# Designing a minibinder against Aste57867_14969

The target was the eukaryotic protein Aste57867_14969.

Target sequence: MRQFHLLRNRYHCPTVNVEKLWSLVSEQTKTAAETSKDGKAPIIDVTKSGYFKVLGKGRLPAVPVIVKAKYFSQEAENKIKAVGGACLLTA

Starting binder: SDDDEEEVQILIAQLLIRVNRLLKRVPSDELKKLKKEIEKVKKGGASRKALEELIARYEKIVKKIDDEENQ

All structures and changes in binding described here were computed, and none was measured experimentally.

## Binder helices 1 and 2

The first variant, E6Q+I10A+A13E+R21D, ranked worse than the starting design. All four replacements lay on binder helix 1. Neither sequence could be placed reliably on the target, so no contacts explained the difference, and the starting design remained the template.

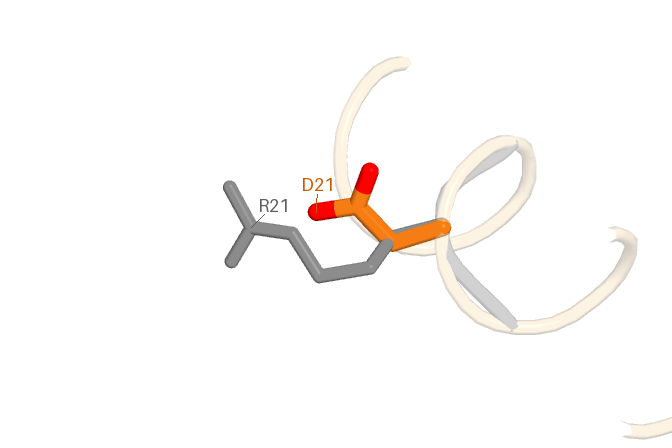
R21D with the old binder laid onto the new pose and no target residue near enough to draw; close-ups show old side chains in gray, new ones in orange and target residues in blue. These views use one predicted model apiece and draw its polar contacts as dashes; only those that persist from model to model count as bonds in the text.

With K42V, on helix 2, predicted affinity rose sharply. The binder now had a defined pose, with Val42 grazing the target's strand residues Ala86, Cys87 and Leu88. A nonpolar side chain probably suited this hydrophobic patch better than a charged lysine. This variant became the template.

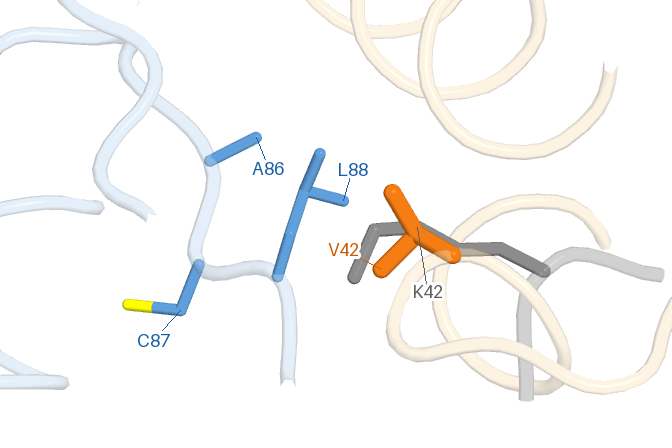
K42V beside target Ala86, Cys87 and Leu88.

## Binder position 17 and the target loops

I17V left predicted affinity about the same and was not kept. On helix 1, Ile17 had rested against target Ala41, Pro64, Ile66 and Gly85. Valine, one carbon shorter, lost only Gly85, so either branched side chain seemed adequate for this nonpolar site.

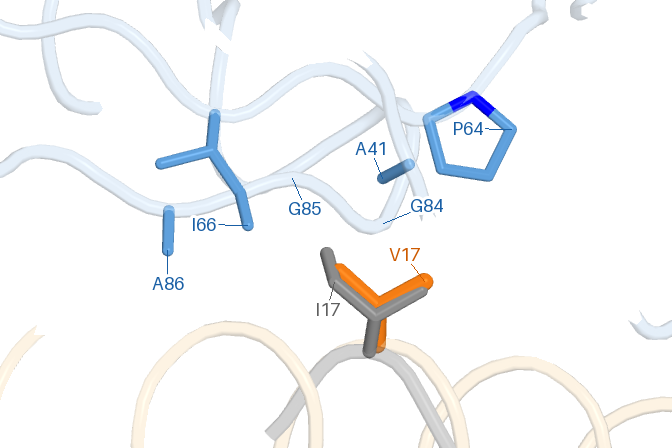
I17V among target Ala41, Pro64, Ile66 and Gly85.

D4E+I17V+I55L ranked better and became the template. Val17 again gave up Gly85, while binder positions 4 (helix 1) and 55 (helix 3) had no lasting contact with the target before or after. Since I17V alone had been neutral, the other replacements or the combination presumably mattered, but the contacts did not show how.

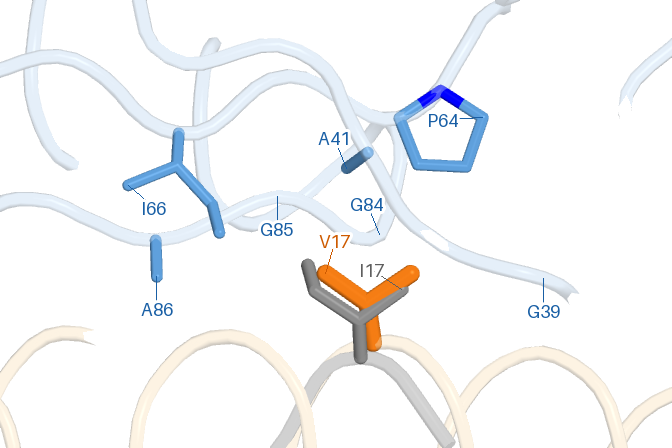
I17V with target Ala41, Pro64, Ile66 and neighboring residues.

Predicted affinity fell steeply with Q9N+I10L+R21A+K43I, which was dropped. The binder's Arg21 had hydrogen-bonded to the backbone of target Gly39, and alanine only brushed that residue. Binder Lys43, on helix 2, had formed a salt bridge with target Glu77 and a backbone-to-backbone hydrogen bond with Leu89. Isoleucine lost both, though it still lay against Leu89.

Binder positions 9 and 10 kept their contacts, while Val17 picked up target Gly85 and Gln14 left target Lys40. The missing polar bonds were a plausible cause, but no replacement was isolated.

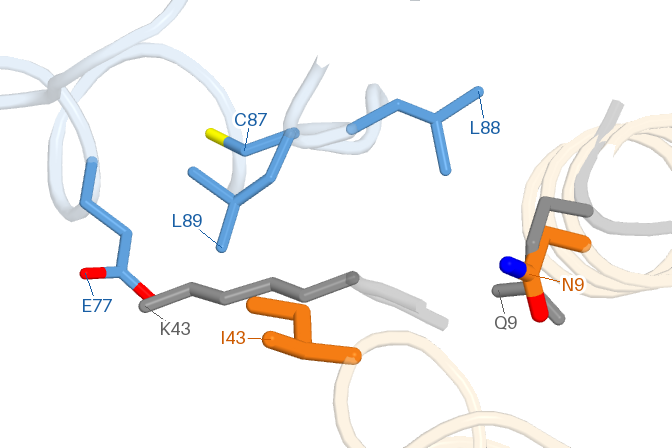
K43I and Q9N near target Glu77, Leu88 and Leu89.

## The middle of helix 1 and the target strands

E6D+A13S+L16I+R21T was computed to be strongly unfavorable and was discarded. Binder Asp6 kept the salt bridge to target Lys68, but Ser13 touched only Ile66 where alanine had also reached Leu88. Ile16 lost the leucine's light contact with target Gly85 and Ala86, and Thr21 lay against Gly39 without the arginine's hydrogen bond.

The pose shifted too. Binder Asn20 lost its hydrogen bond to the backbone of target Gly84, and Val17 left Ala41. New contacts, including a hydrogen bond from binder Tyr58 to the backbone of target Asp38, apparently did not compensate.

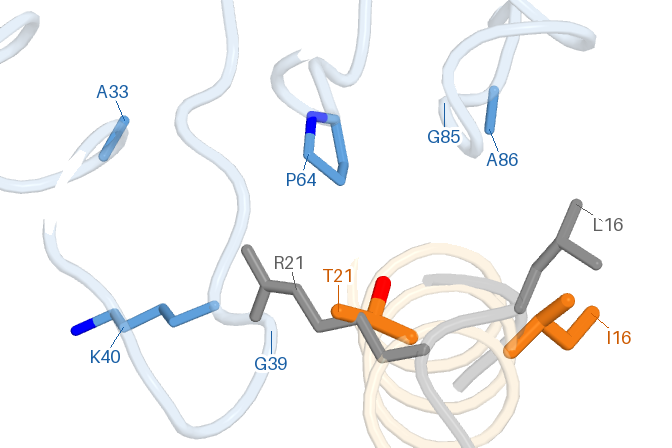
R21T and L16I near target Gly39, Gly85 and Ala86.

A13G alone ranked far worse and was not kept. The binder's Ala13 had sat against target Ile66 and Leu88, and with glycine there was no reliable pose. Losing that methyl group, along with glycine's weaker tendency to form a helix, may have been too costly in this template.

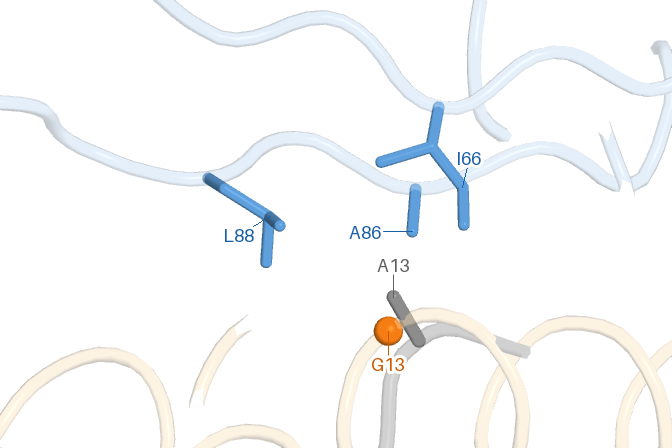
A13G facing target Ile66, Ala86 and Leu88.

D2P+I10N+A13G+V42L increased predicted affinity and became the template. Binder Asn10 kept the isoleucine's contact with target Ile43 and added a hydrogen bond to Lys68. Leu42 settled against target Leu88, which valine had only grazed. Gly13 lightly touched Ile66, Ala86 and Leu88, and position 2 still made no steady contact.

Elsewhere, binder Gln9 packed against target Leu88 and hydrogen-bonded to the Leu89 backbone, and Leu16 packed against Ala86, although Lys43 no longer rested on Leu89. The same glycine that had been costly alone was thus accommodated here, perhaps because the accompanying replacements seated the helix differently.

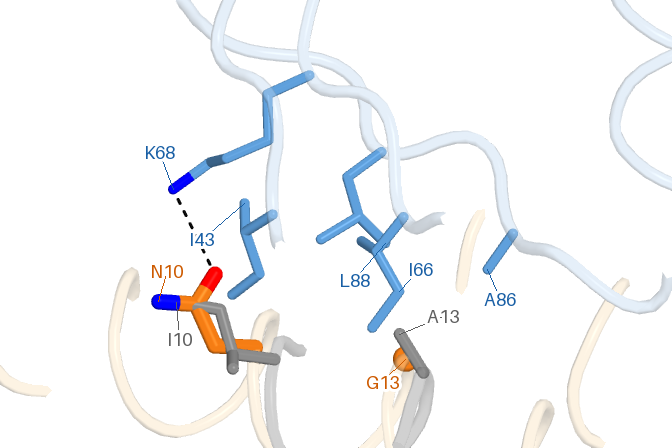
I10N and A13G with target Ile43, Ile66, Lys68, Ala86 and Leu88.

## Polar contacts along the binding face

For E6A+V17A+R21Y+K43Y, predicted affinity decreased greatly, and the template stayed as it was. No dependable pose remained. The replacements removed the charges behind two salt bridges, binder Glu6 to target Lys68 and binder Lys43 to target Glu77. They also shortened Val17, which had covered target Ala41, Ile66 and Gly85, and removed Arg21, which had hydrogen-bonded to the backbone of Lys37 and Gly39. Any of these losses could have contributed.

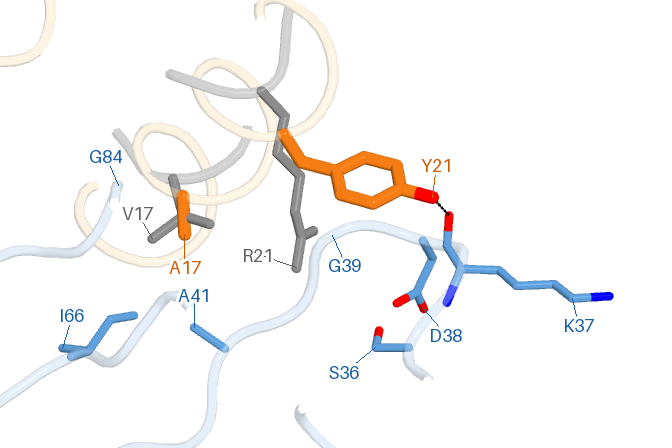
R21Y and V17A near target Lys37, Asp38, Gly39, Ala41 and Ile66.

E6D+N10D+Q14V+L42V also ranked far worse, had no clear pose and was dropped. In the template, binder Glu6 and Asn10 both engaged target Lys68, and Leu42 covered Leu88. Binder Gln14 lay against target Lys40 and Ile66 while hydrogen-bonding to the backbone of Ala41, a bond that a valine side chain cannot make. The individual effects could not be separated.

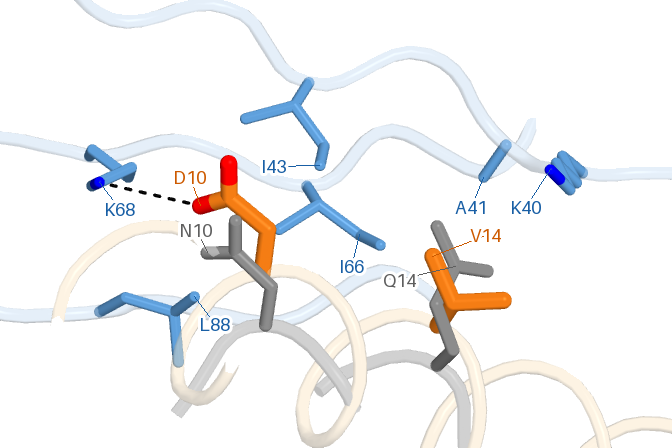
Q14V and N10D near target Lys40, Ala41, Ile43, Ile66 and Lys68.

Q14T on its own caused a large fall in predicted affinity and was rejected. Again the binder could not be placed with confidence. Threonine is polar but, like valine, short and branched next to the backbone. This suggested that the site needed glutamine's reach as well as its amide to bond with target Ala41.

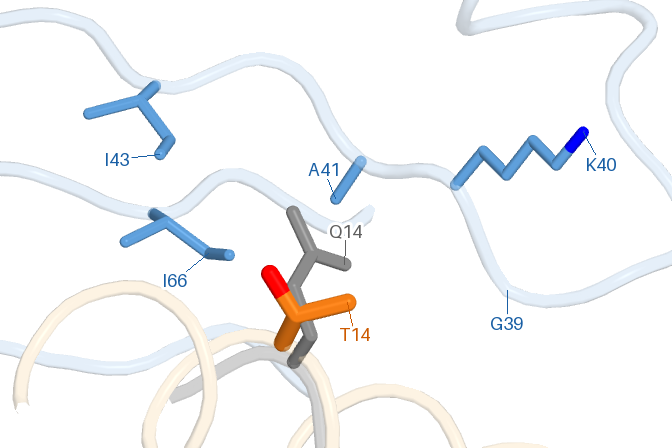
Q14T near target Lys40, Ala41 and Ile66.

## Helix 3 and the outer side of helix 1

K49R made little difference to predicted affinity and was not adopted. It preserved a positive charge on binder helix 3, where neither side chain engaged the target consistently.

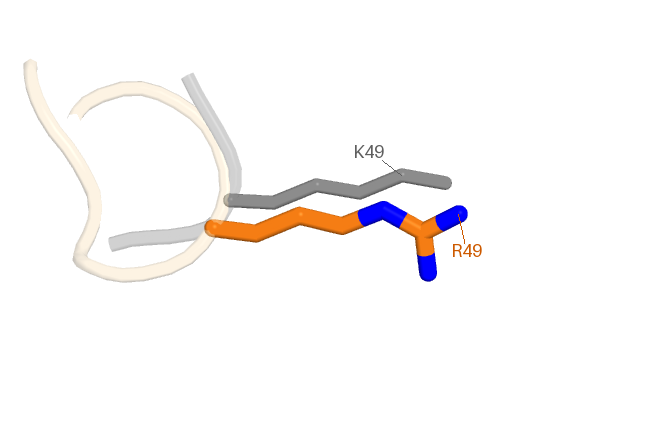
K49R, with no target residue close enough to be drawn.

V8I ranked about level with the template and was likewise left out. Although binder position 8 adjoined the contacting Gln9, neither valine nor isoleucine had a steady partner on the target.

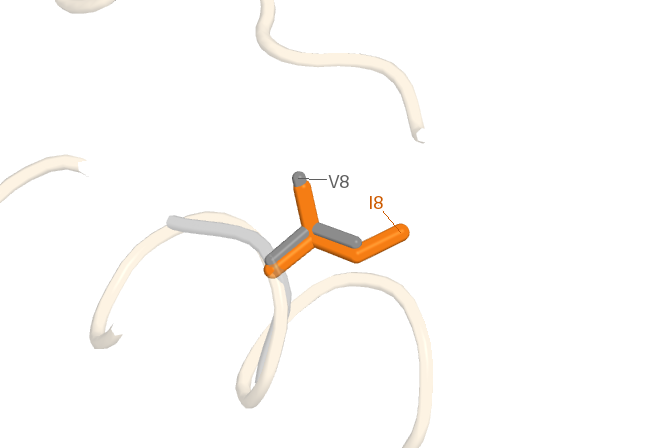
V8I, with no target residue in drawing range.

## The target's Gly39 loop and Leu88 strand

R18M+R21N+K43R+A56R was computed to be highly unfavorable, so the template was retained. Binder Asn21 only skimmed target Gly39, losing the arginine's two backbone partners and its packing on Asp38. Met18 gained a faint contact with Gly39, and position 56 remained without one. Binder Arg43 was no longer close to the like-charged target Lys81, but it also lost the Glu77 salt bridge. Keeping the positive charge had not preserved that pairing in this variant.

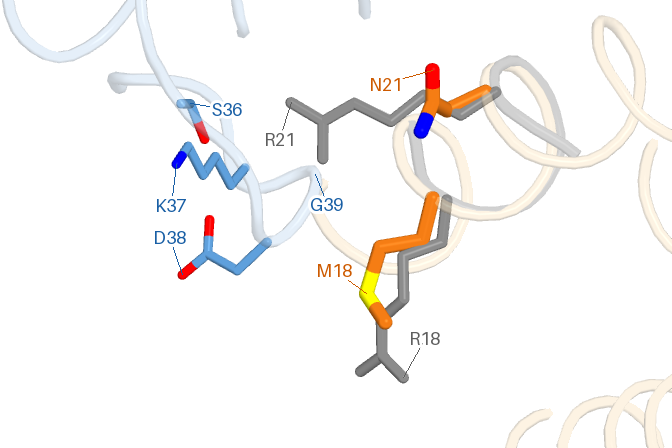
R21N and R18M beside target Ser36, Lys37, Asp38 and Gly39.

Predicted affinity fell markedly with G13L, which was not kept. Leucine packed against target Ile66 and Leu88, which glycine had only brushed. However, binder Gln9 and Asn20, on either side, lost their hydrogen bonds to the backbone of target Leu89 and Gly84, and binder Lys43 moved away from target Lys81. The bulkier side chain probably held the helix too far out for those hydrogen bonds to form.

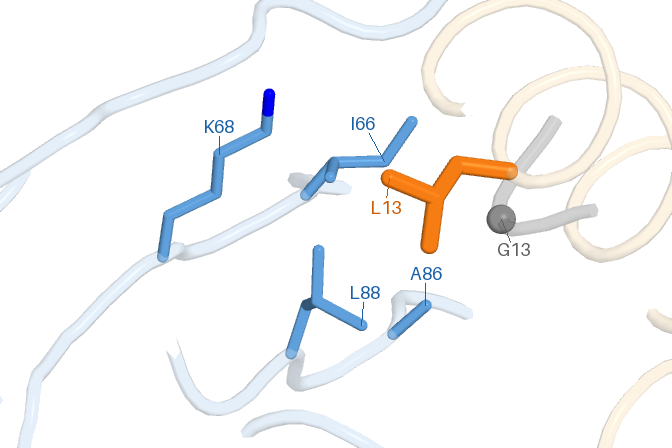
G13L facing target Ile66, Lys68, Ala86 and Leu88.

L11A+D29R+A46I+K49R ranked better and became the template. These binder positions lay in helix 1, helix 2, a loop and helix 3, respectively, and none held a steady contact with the target before or after. K49R alone had been neutral. An effect on the binder's fold or net charge was possible, but the contacts offered no explanation.

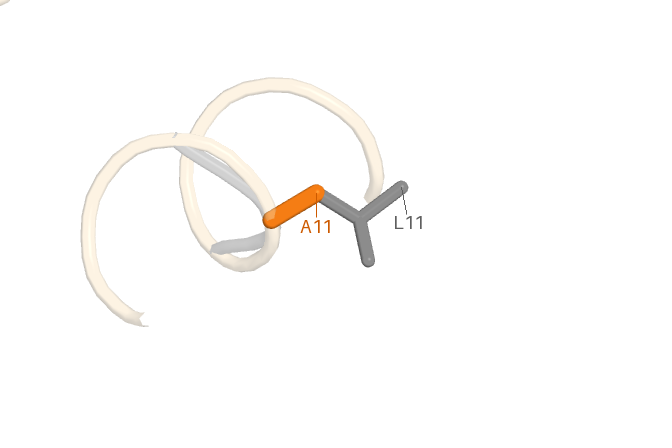
L11A, with no target residue near enough to show.

Q9R decreased predicted affinity substantially and was discarded. Like the binder's Gln9, arginine packed against target Leu88 and hydrogen-bonded to the Leu89 backbone, so the contacts did not account for the drop. Placing a positive charge near target Lys68 was one possible cause.

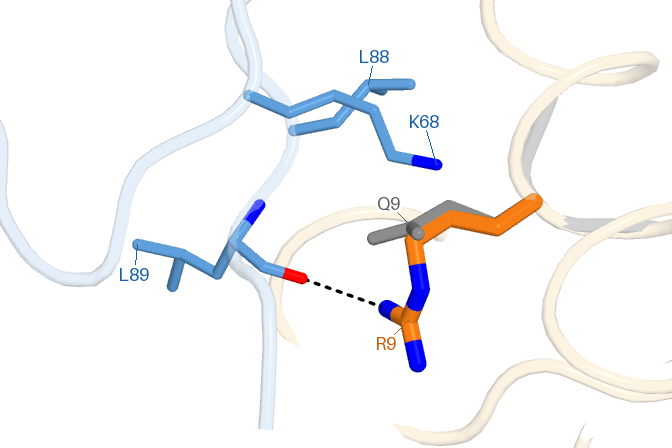
Q9R near target Lys68, Leu88 and Leu89.

## The complete interface

The best design was the template produced by L11A+D29R+A46I+K49R. It ranked far better than the start and had a confidently predicted interface. In total, it carried D2P+D4E+I10N+L11A+A13G+I17V+D29R+K42L+A46I+K49R+I55L.

Final binder: SPDEEEEVQNAIGQLLVRVNRLLKRVPSRELKKLKKEIEKVLKGGISRRALEELLARYEKIVKKIDDEENQ

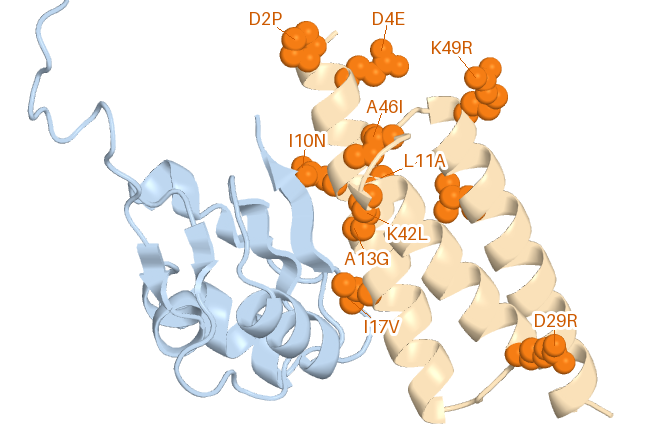
The final complex, with the target pale blue, the binder pale orange and side chains that differ from the start as orange spheres.

The predictions favored a binder that covered the target's nonpolar strand residues with modest hydrophobic side chains: valine or isoleucine at position 17 against Ala41 and Ile66, Leu16 against Ala86, and valine or leucine rather than lysine at position 42 beside Leu88. Position 13 was best kept small, with the choice between alanine and glycine depending on the rest of the sequence.

Around this core, they favored polar side chains that could reach the target's backbone: Gln9 to Leu89, Gln14 to Ala41, Asn20 to Gly84, and Arg21 to Lys37 and Gly39. Binder Glu6 and Asn10 paired with target Lys68, and binder Lys43 with target Glu77.

The clearest things to avoid, each computed to be unfavorable on its own, were arginine at binder position 9, leucine at 13 and a short threonine at 14. Every variant that replaced Glu6, Arg21 or Lys43 also ranked worse, but always alongside other replacements, so the case for keeping those three was less direct.